A binder at this site has to cover exposed aromatic and aliphatic side chains while satisfying the charges and backbone polar groups that lie among them. The site belongs to a DUF2946 family protein from Oxalobacteraceae, and the sequence shown may be one domain of it.

Target sequence: MDQIVLQAMQKWPNVPHCHGWLGLDARGAWRMRDETAQRQNLPGDKIMHIALVGFINRNYKADEQGCWYFQNGPQRVYVDLALTPYIAHTDPLQGYVLQTGEAMGAIEAVMLTEEGRLLLIAA

The starting design is a 68-residue minibinder: VSDDEVDWEDKEPGGPHFYEARVAEHPGEVANVLIPSAENARRYALDVHDVPDDAEVEVVRIRAGDTQ

Structure prediction before any mutation:
Amino acid sequence: MDQIVLQAMQKWPNVPHCHGWLGLDARGAWRMRDETAQRQNLPGDKIMHIALVGFINRNYKADEQGCWYFQNGPQRVYVDLALTPYIAHTDPLQGYVLQTGEAMGAIEAVMLTEEGRLLLIAA
Amino acid sequence: VSDDEVDWEDKEPGGPHFYEARVAEHPGEVANVLIPSAENARRYALDVHDVPDDAEVEVVRIRAGDTQ
Repeated sequence: MDQIVLQAMQKWPNVPHCHGWLGLDARGAWRMRDETAQRQNLPGDKIMHIALVGFINRNYKADEQGCWYFQNGPQRVYVDLALTPYIAHTDPLQGYVLQTGEAMGAIEAVMLTEEGRLLLIAA
Repeated sequence: VSDDEVDWEDKEPGGPHFYEARVAEHPGEVANVLIPSAENARRYALDVHDVPDDAEVEVVRIRAGDTQ
């Protein structure tokens, strides 16, 4: 988590959480959900900015109930997940890489959904 | 309206936007934030860096389609 975010959390310890603004789609793209997208439950616009995606990924955590959020300074922005909180992609050099840019840990289990998607359980 | 506090609950039409804010006294420390307005982003940068209200701040909006 970024140091400036930790500083913000100390300065504003009681900021209300937000929902609906940010999504992670089934292909691992971060999506910005404007008022129309939230109202109509649409996925939102793909965030293409590499530095911003990096910021989101560095500050992306689960709470104690297992809900995932982006730590936006002192404010938690809870993520609308299309599928799983991590989406793996194949990489010619590293094998499997998460949408966060991190290499995936060792695969411990493989499951197949009713839709035919692969779910991986990794370290 | 002169707001001297960050409004974390403000919701403008069109939703919040991502901003990059740079304070001249801390040029290597970009304050990225998802927030309703450039004015809120400026206040956030001033407060998180503990600089006076008259410190120079550069605020740039990051749009979803931007590539960098």

All structures and binding effects described here are computed predictions, not laboratory measurements. Each round makes substitutions in the baseline, the best design so far, and is judged against it. Substituted residues always belong to the binder.

## Round 1

What happens with Y44R in the first helix and D66E in a loop?

Prediction: The effect is strongly negative, and the baseline stays. In the starting design, Y44 rests against target A8 and W12, while D66 forms a backbone-to-backbone hydrogen bond with target H49. The variant cannot be placed reliably on the target. Putting a charge on a nonpolar patch is a plausible cost, but the two substitutions are not separated.

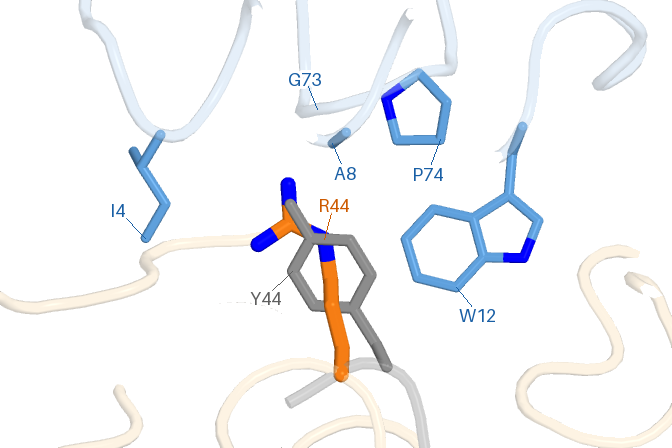
Y44R is shown near target A8, W12 and P74, with the old side chain gray, the new one orange and target residues blue. Only one of the repeated predictions is pictured each time, with dashes for its possible hydrogen bonds; the description keeps to bonds found in a majority of the models.

## Round 2

How does the design fare with F18E in the first strand and I62Q in a loop?

Prediction: This pair has a negative effect and is dropped. Baseline F18 sits among target M32, L52, I56 and F70, and I62 lies against target H49. The variant's binding geometry is uncertain, though a carboxylate would probably be costly to bury in the hydrophobic surroundings of F18.

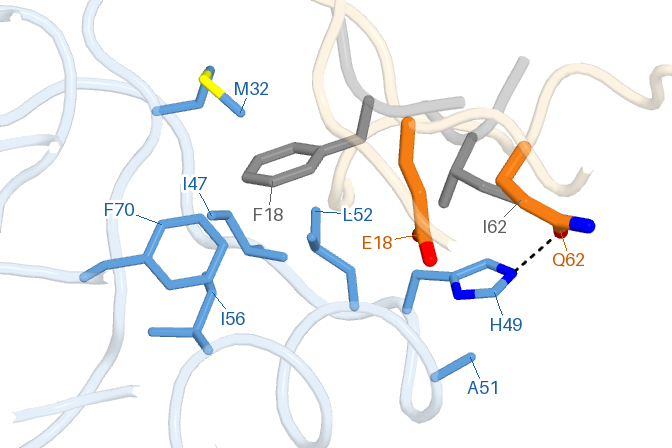
F18E and I62Q appear with target M32, H49, L52, I56 and F70.

## Round 3

What do the loop substitutions V6L and Q68H do?

Prediction: Little changes, so neither is kept. Leucine meets target W12 more fully than valine does, and H68 trades packing against target H49 for a backbone hydrogen bond to it. Other contacts disappear, including that of binder W8 with target W12, so gains and losses may cancel.

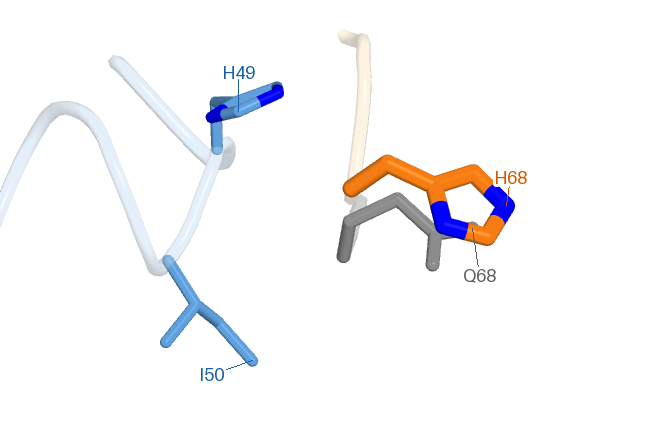
Q68H is shown beside target H49 and I50.

## Round 4

What follows from P13S in a loop together with V33Q in the second strand?

Prediction: The effect is negative, leaving the baseline in place. Binder P13 only grazes target E35, as binder V33 does target N72, and the variant has no dependable bound model. These contacts do not explain the result. The original residues may support the binder's shape, since proline restricts a loop and valine suits a strand.

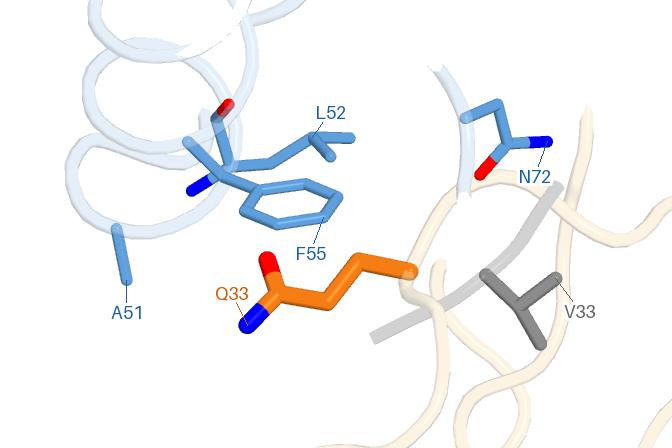
V33Q is drawn with target A51, L52, F55 and N72.

## Round 5

Does adding charges to loop positions through I62R and Q68E matter?

Prediction: The effect is roughly neutral, and the pair is set aside. R62 still lies against target H49, whereas E68 only brushes target H49 and I50. Arginine's hydrocarbon stem may stand in for isoleucine.

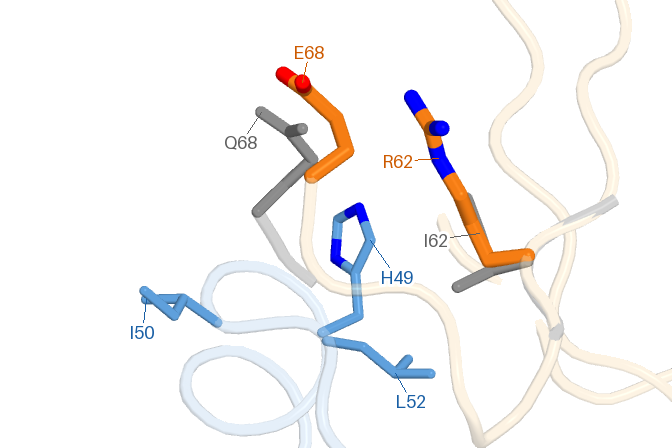
Q68E and I62R appear near target H49, I50 and L52.

## Round 6

What is the effect of P16F alone, in a loop?

Prediction: There is no appreciable change, and proline stays. Both side chains contact target W21, with phenylalanine reaching target C18 in place of M32. Meanwhile binder F18 loses target I56 and binder L34 loses target W21. The larger ring seems to redistribute packing without a net gain.

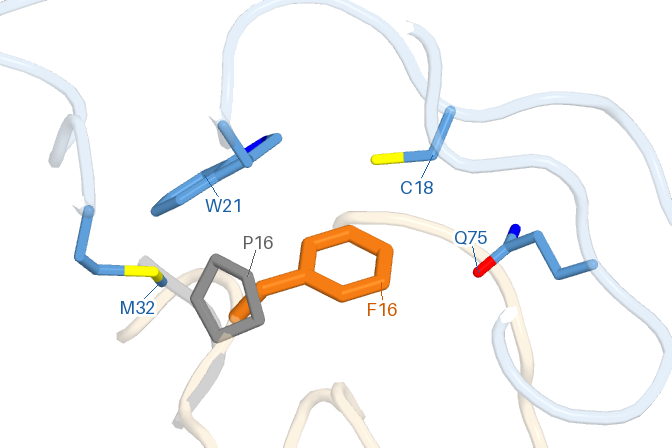
P16F is shown with target C18, W21, M32 and Q75.

## Round 7

How does N32F in the second strand affect the design?

Prediction: The effect is positive, and N32F enters the baseline. Asparagine packs against target F55 alone, while phenylalanine also reaches target H49, A51 and L52. A broad nonpolar ring probably covers this largely hydrophobic patch better than a small amide. That apparently outweighs losses elsewhere, including the backbone hydrogen bond from binder W8 to target Q75.

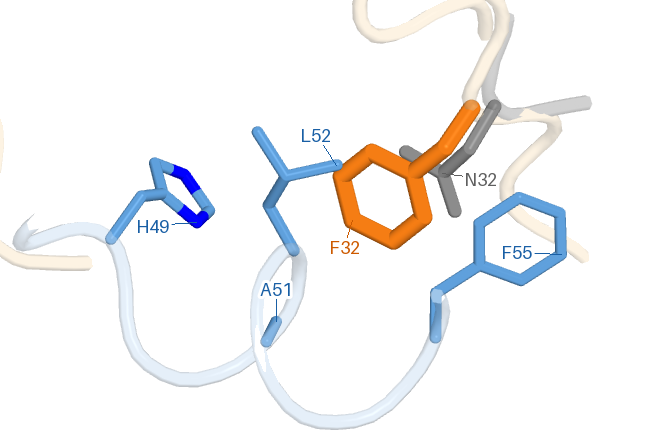
N32F is drawn among target H49, A51, L52 and F55.

## Round 8

What comes of the loop substitutions G15S and D50E?

Prediction: They are essentially neutral and are not carried forward. Serine, like glycine, hardly meets target W21. E50 preserves the salt bridge to target K11 and adds packing against it, but the longer acid seems to do much the same job.

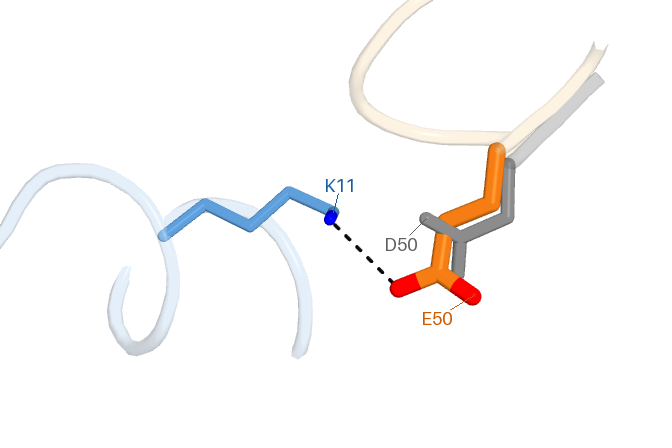
D50E is shown next to target K11.

## Round 9

What happens when F18M exchanges one hydrophobic side chain for another in the first strand?

Prediction: A negative effect results, so F18 remains. Methionine keeps target L52 and F70 and reaches W21, but gives up target M32 and I56. Binder L34 also loses its packing with target M32 and its backbone hydrogen bond to target N72. Hydrophobicity alone appears insufficient here, and the rigid ring may fill the space better than a flexible chain.

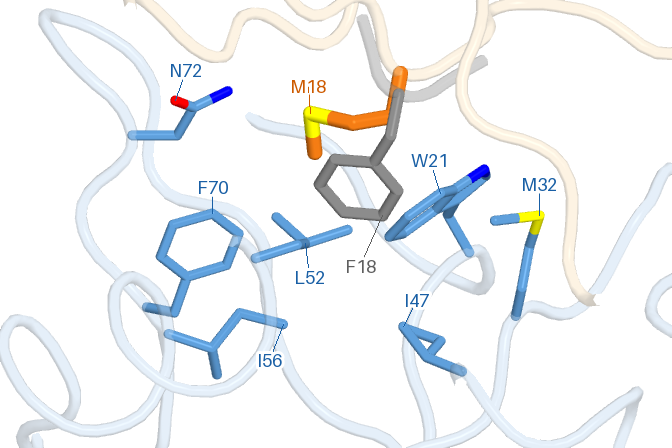
F18M appears with target W21, M32, L52, I56 and F70.

## Round 10

How does H49I in the binder's first helix compare with the baseline?

Prediction: It comes out about level, and histidine is retained. Either side chain only skims target I4, suggesting a peripheral position. Nearby contacts shift with little net effect: binder Y44 gains target G73, while binder D50 loses its salt bridge to target K11.

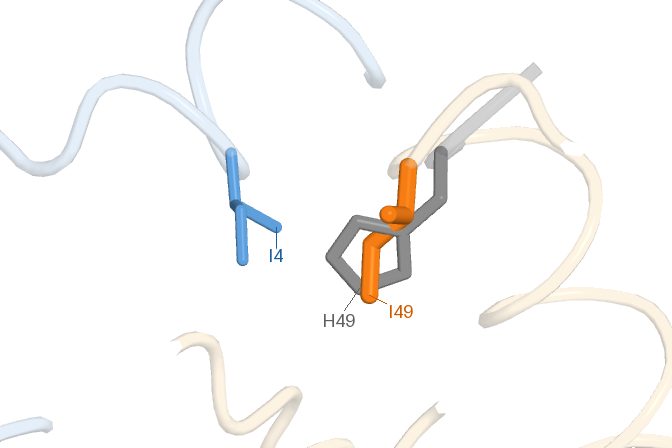
Binder H49I is shown near target I4.

## Round 11

What do V30R in a loop and V48R in the first helix do together?

Prediction: Their net effect is negligible, and both valines stay. Binder position 30 makes only glancing contact in either form. R48 keeps valine's contacts with target I4, Q7 and A8 and adds W12, but brings its positive charge close to target K11. That lysine switches its salt bridge from binder D50 to D47. Repulsion may offset the extra packing.

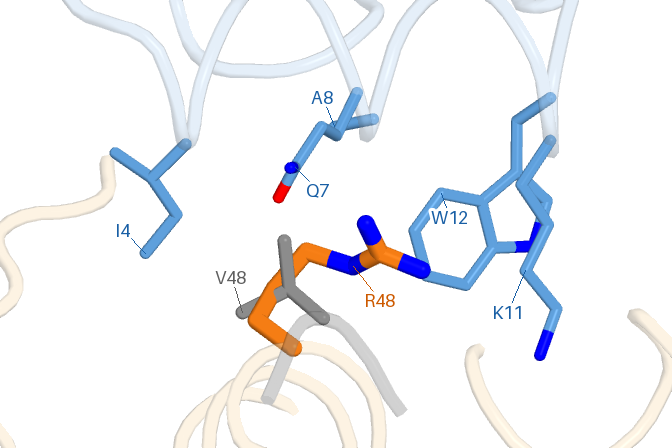
V48R is drawn with target I4, Q7, A8, K11 and W12.

## Round 12

What is the result of S2A in a loop combined with F32N in the second strand?

Prediction: The combined effect is negative, and the baseline holds. Binder position 2 has no persistent target contact before or after. N32 retains target F55 but loses target H49, A51 and L52. Because this reverses the substitution isolated in round 7, removing the ring is the likely cause.

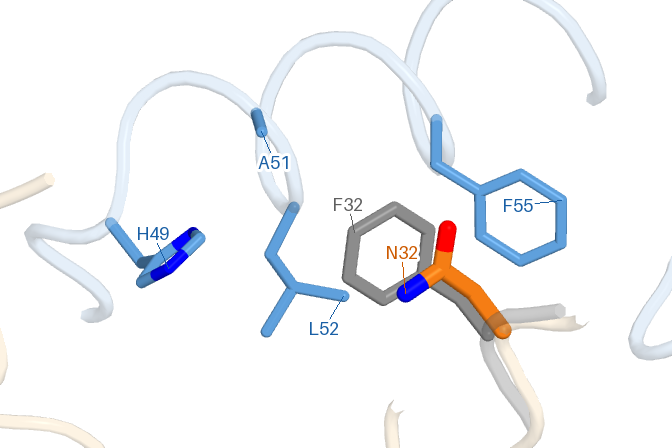
F32N appears beside target H49, A51, L52 and F55.

## Round 13

How do F32M in the second strand and Y44R in the first helix fare?

Prediction: Their effect is negative, so both are discarded. The new methionine covers target A51, L52 and F55 but misses target H49. R44 keeps target W12 and exchanges A8 for P74, while binder W8 loses target V15 and P74. Losing either aromatic ring could contribute.

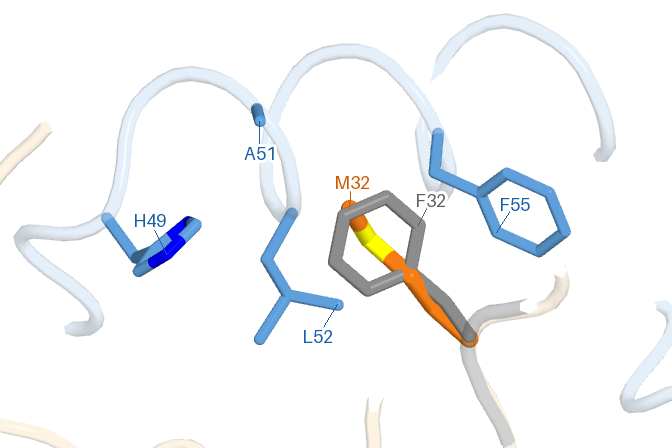
Binder F32M is shown with target H49, A51, L52 and F55.

## Round 14

What happens with D3N and Q68D, in loops at opposite ends of the chain?

Prediction: Together they have a positive effect and join the baseline. Neither residue at binder position 3 contacts the target steadily. Where Q68 lies against target H49, D68 also packs against target I50 and hydrogen-bonds to the backbone of I50 and A51. Binder G65 gains a backbone-to-backbone hydrogen bond with target K46 as well.

Aspartate suits the exposed backbone amides at the start of a helix, which may be its role here. D3N is not tested separately, however, so the credit cannot be assigned.

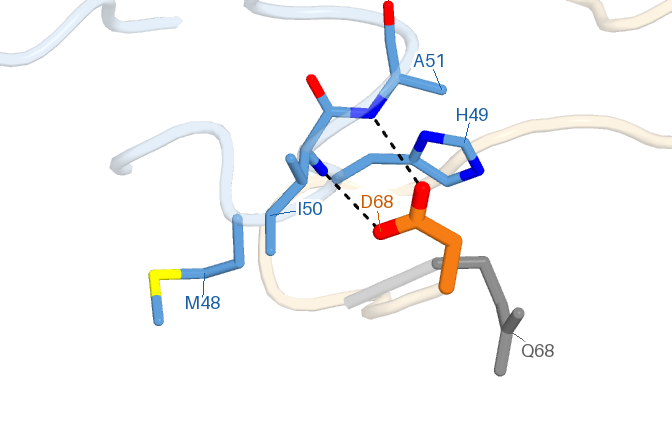
Q68D is drawn near target M48, H49, I50 and A51.

## Round 15

What does the loop substitution P16F do when paired with D47I in the first helix?

Prediction: The effect is positive, and both are carried forward. F16 keeps proline's contact with target W21 and adds C18. Binder I47 packs against target K11 and W12, where aspartate has a backbone hydrogen bond to K11 and packing with W12. Binder N3 now makes backbone hydrogen bonds with those same target residues, although binder D50 loses its salt bridge.

Isoleucine plausibly suits the tryptophan ring and the lysine's hydrocarbon stem. The neutral result for P16F in round 6 hints at a role for D47I, but the baseline has since changed, so the gain belongs to the pair.

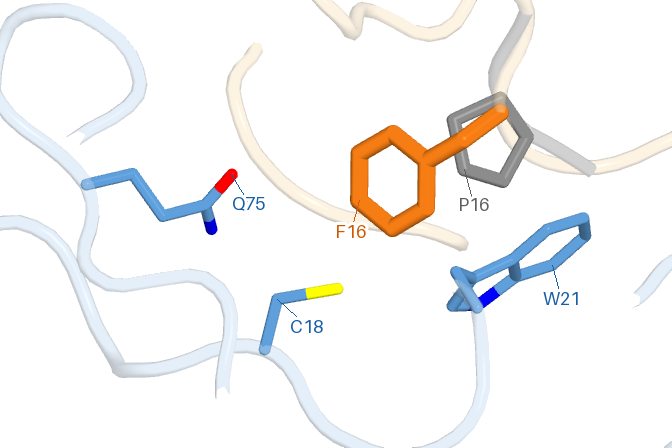
P16F appears with target C18, W21 and Q75.

## Round 16

How does the design respond to F16L in a loop and F32Y in the second strand?

Prediction: It is practically unchanged, and both phenylalanines stay. L16 holds target W21 but loses C18, and binder W8 loses a backbone hydrogen bond to target Q75. Y32 preserves the contacts with target H49, A51, L52 and F55, suggesting that this patch accepts either ring.

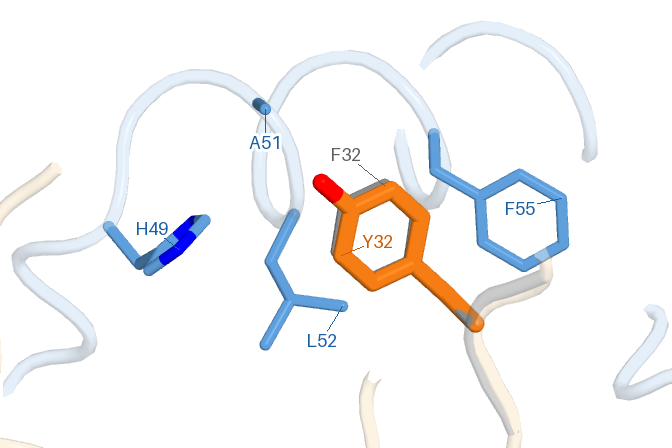
F32Y is shown among target H49, A51, L52 and F55.

## Round 17

What follows from Y44E in the first helix and D68V in the terminal loop?

Prediction: A large negative effect follows, and neither is kept. E44 retains target W12 but loses A8. V68 makes a backbone hydrogen bond to target H49, but lacks aspartate's packing and its hydrogen bonds to the backbone of target I50 and A51. A charge on a nonpolar patch and the loss of a polar anchor are both plausible costs, and their shares are unknown.

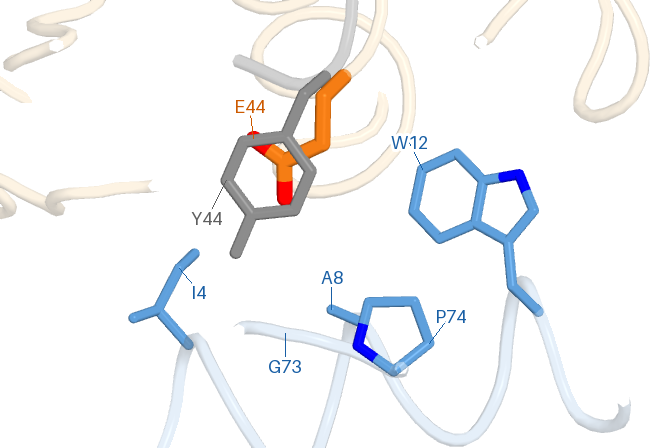
Y44E is drawn with target I4, A8, W12, G73 and P74.

## The resulting design

The best design overall carries D3N, P16F, N32F, D47I and Q68D. It is predicted to be far better than the start, and its interface is modelled with confidence.

Final sequence: VSNDEVDWEDKEPGGFHFYEARVAEHPGEVAFVLIPSAENARRYALIVHDVPDDAEVEVVRIRAGDTD

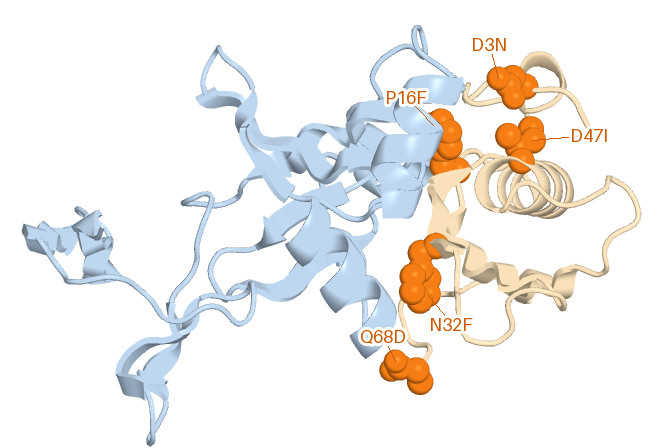
The whole final complex shows the target in pale blue and the binder in pale orange, with side chains that differ from the start as orange spheres.

## What this target wants from a binder

The predictions favor aromatic rings on the binder's strands. Position 18 prefers phenylalanine against target M32, L52 and F70, and position 32 prefers phenylalanine, or apparently tyrosine, over target H49, A51, L52 and F55. Single substitutions support phenylalanine at both positions.

Around target W12, the favored design gathers largely nonpolar side chains: binder V6, W8, Y44, I47 and V48. Binder F16 covers target C18 and W21, though its predicted benefit appears only alongside D47I. Binder W8 and L34 combine packing with backbone hydrogen bonds, but neither is varied.

The favored polar contacts involve the target's backbone. Binder A64 and D66 pair with target M48 and H49, a short acidic side chain at binder position 68 meets target I50 and A51, and binder N3 reaches target K11. The salt bridge to that lysine appears dispensable.

The predictions argue against methionine at binder position 18 and asparagine at 32. With less certainty, because the evidence comes from paired substitutions, they also discourage a charge at 18 or 44, valine at 68, and polar replacements of P13 and V33 together.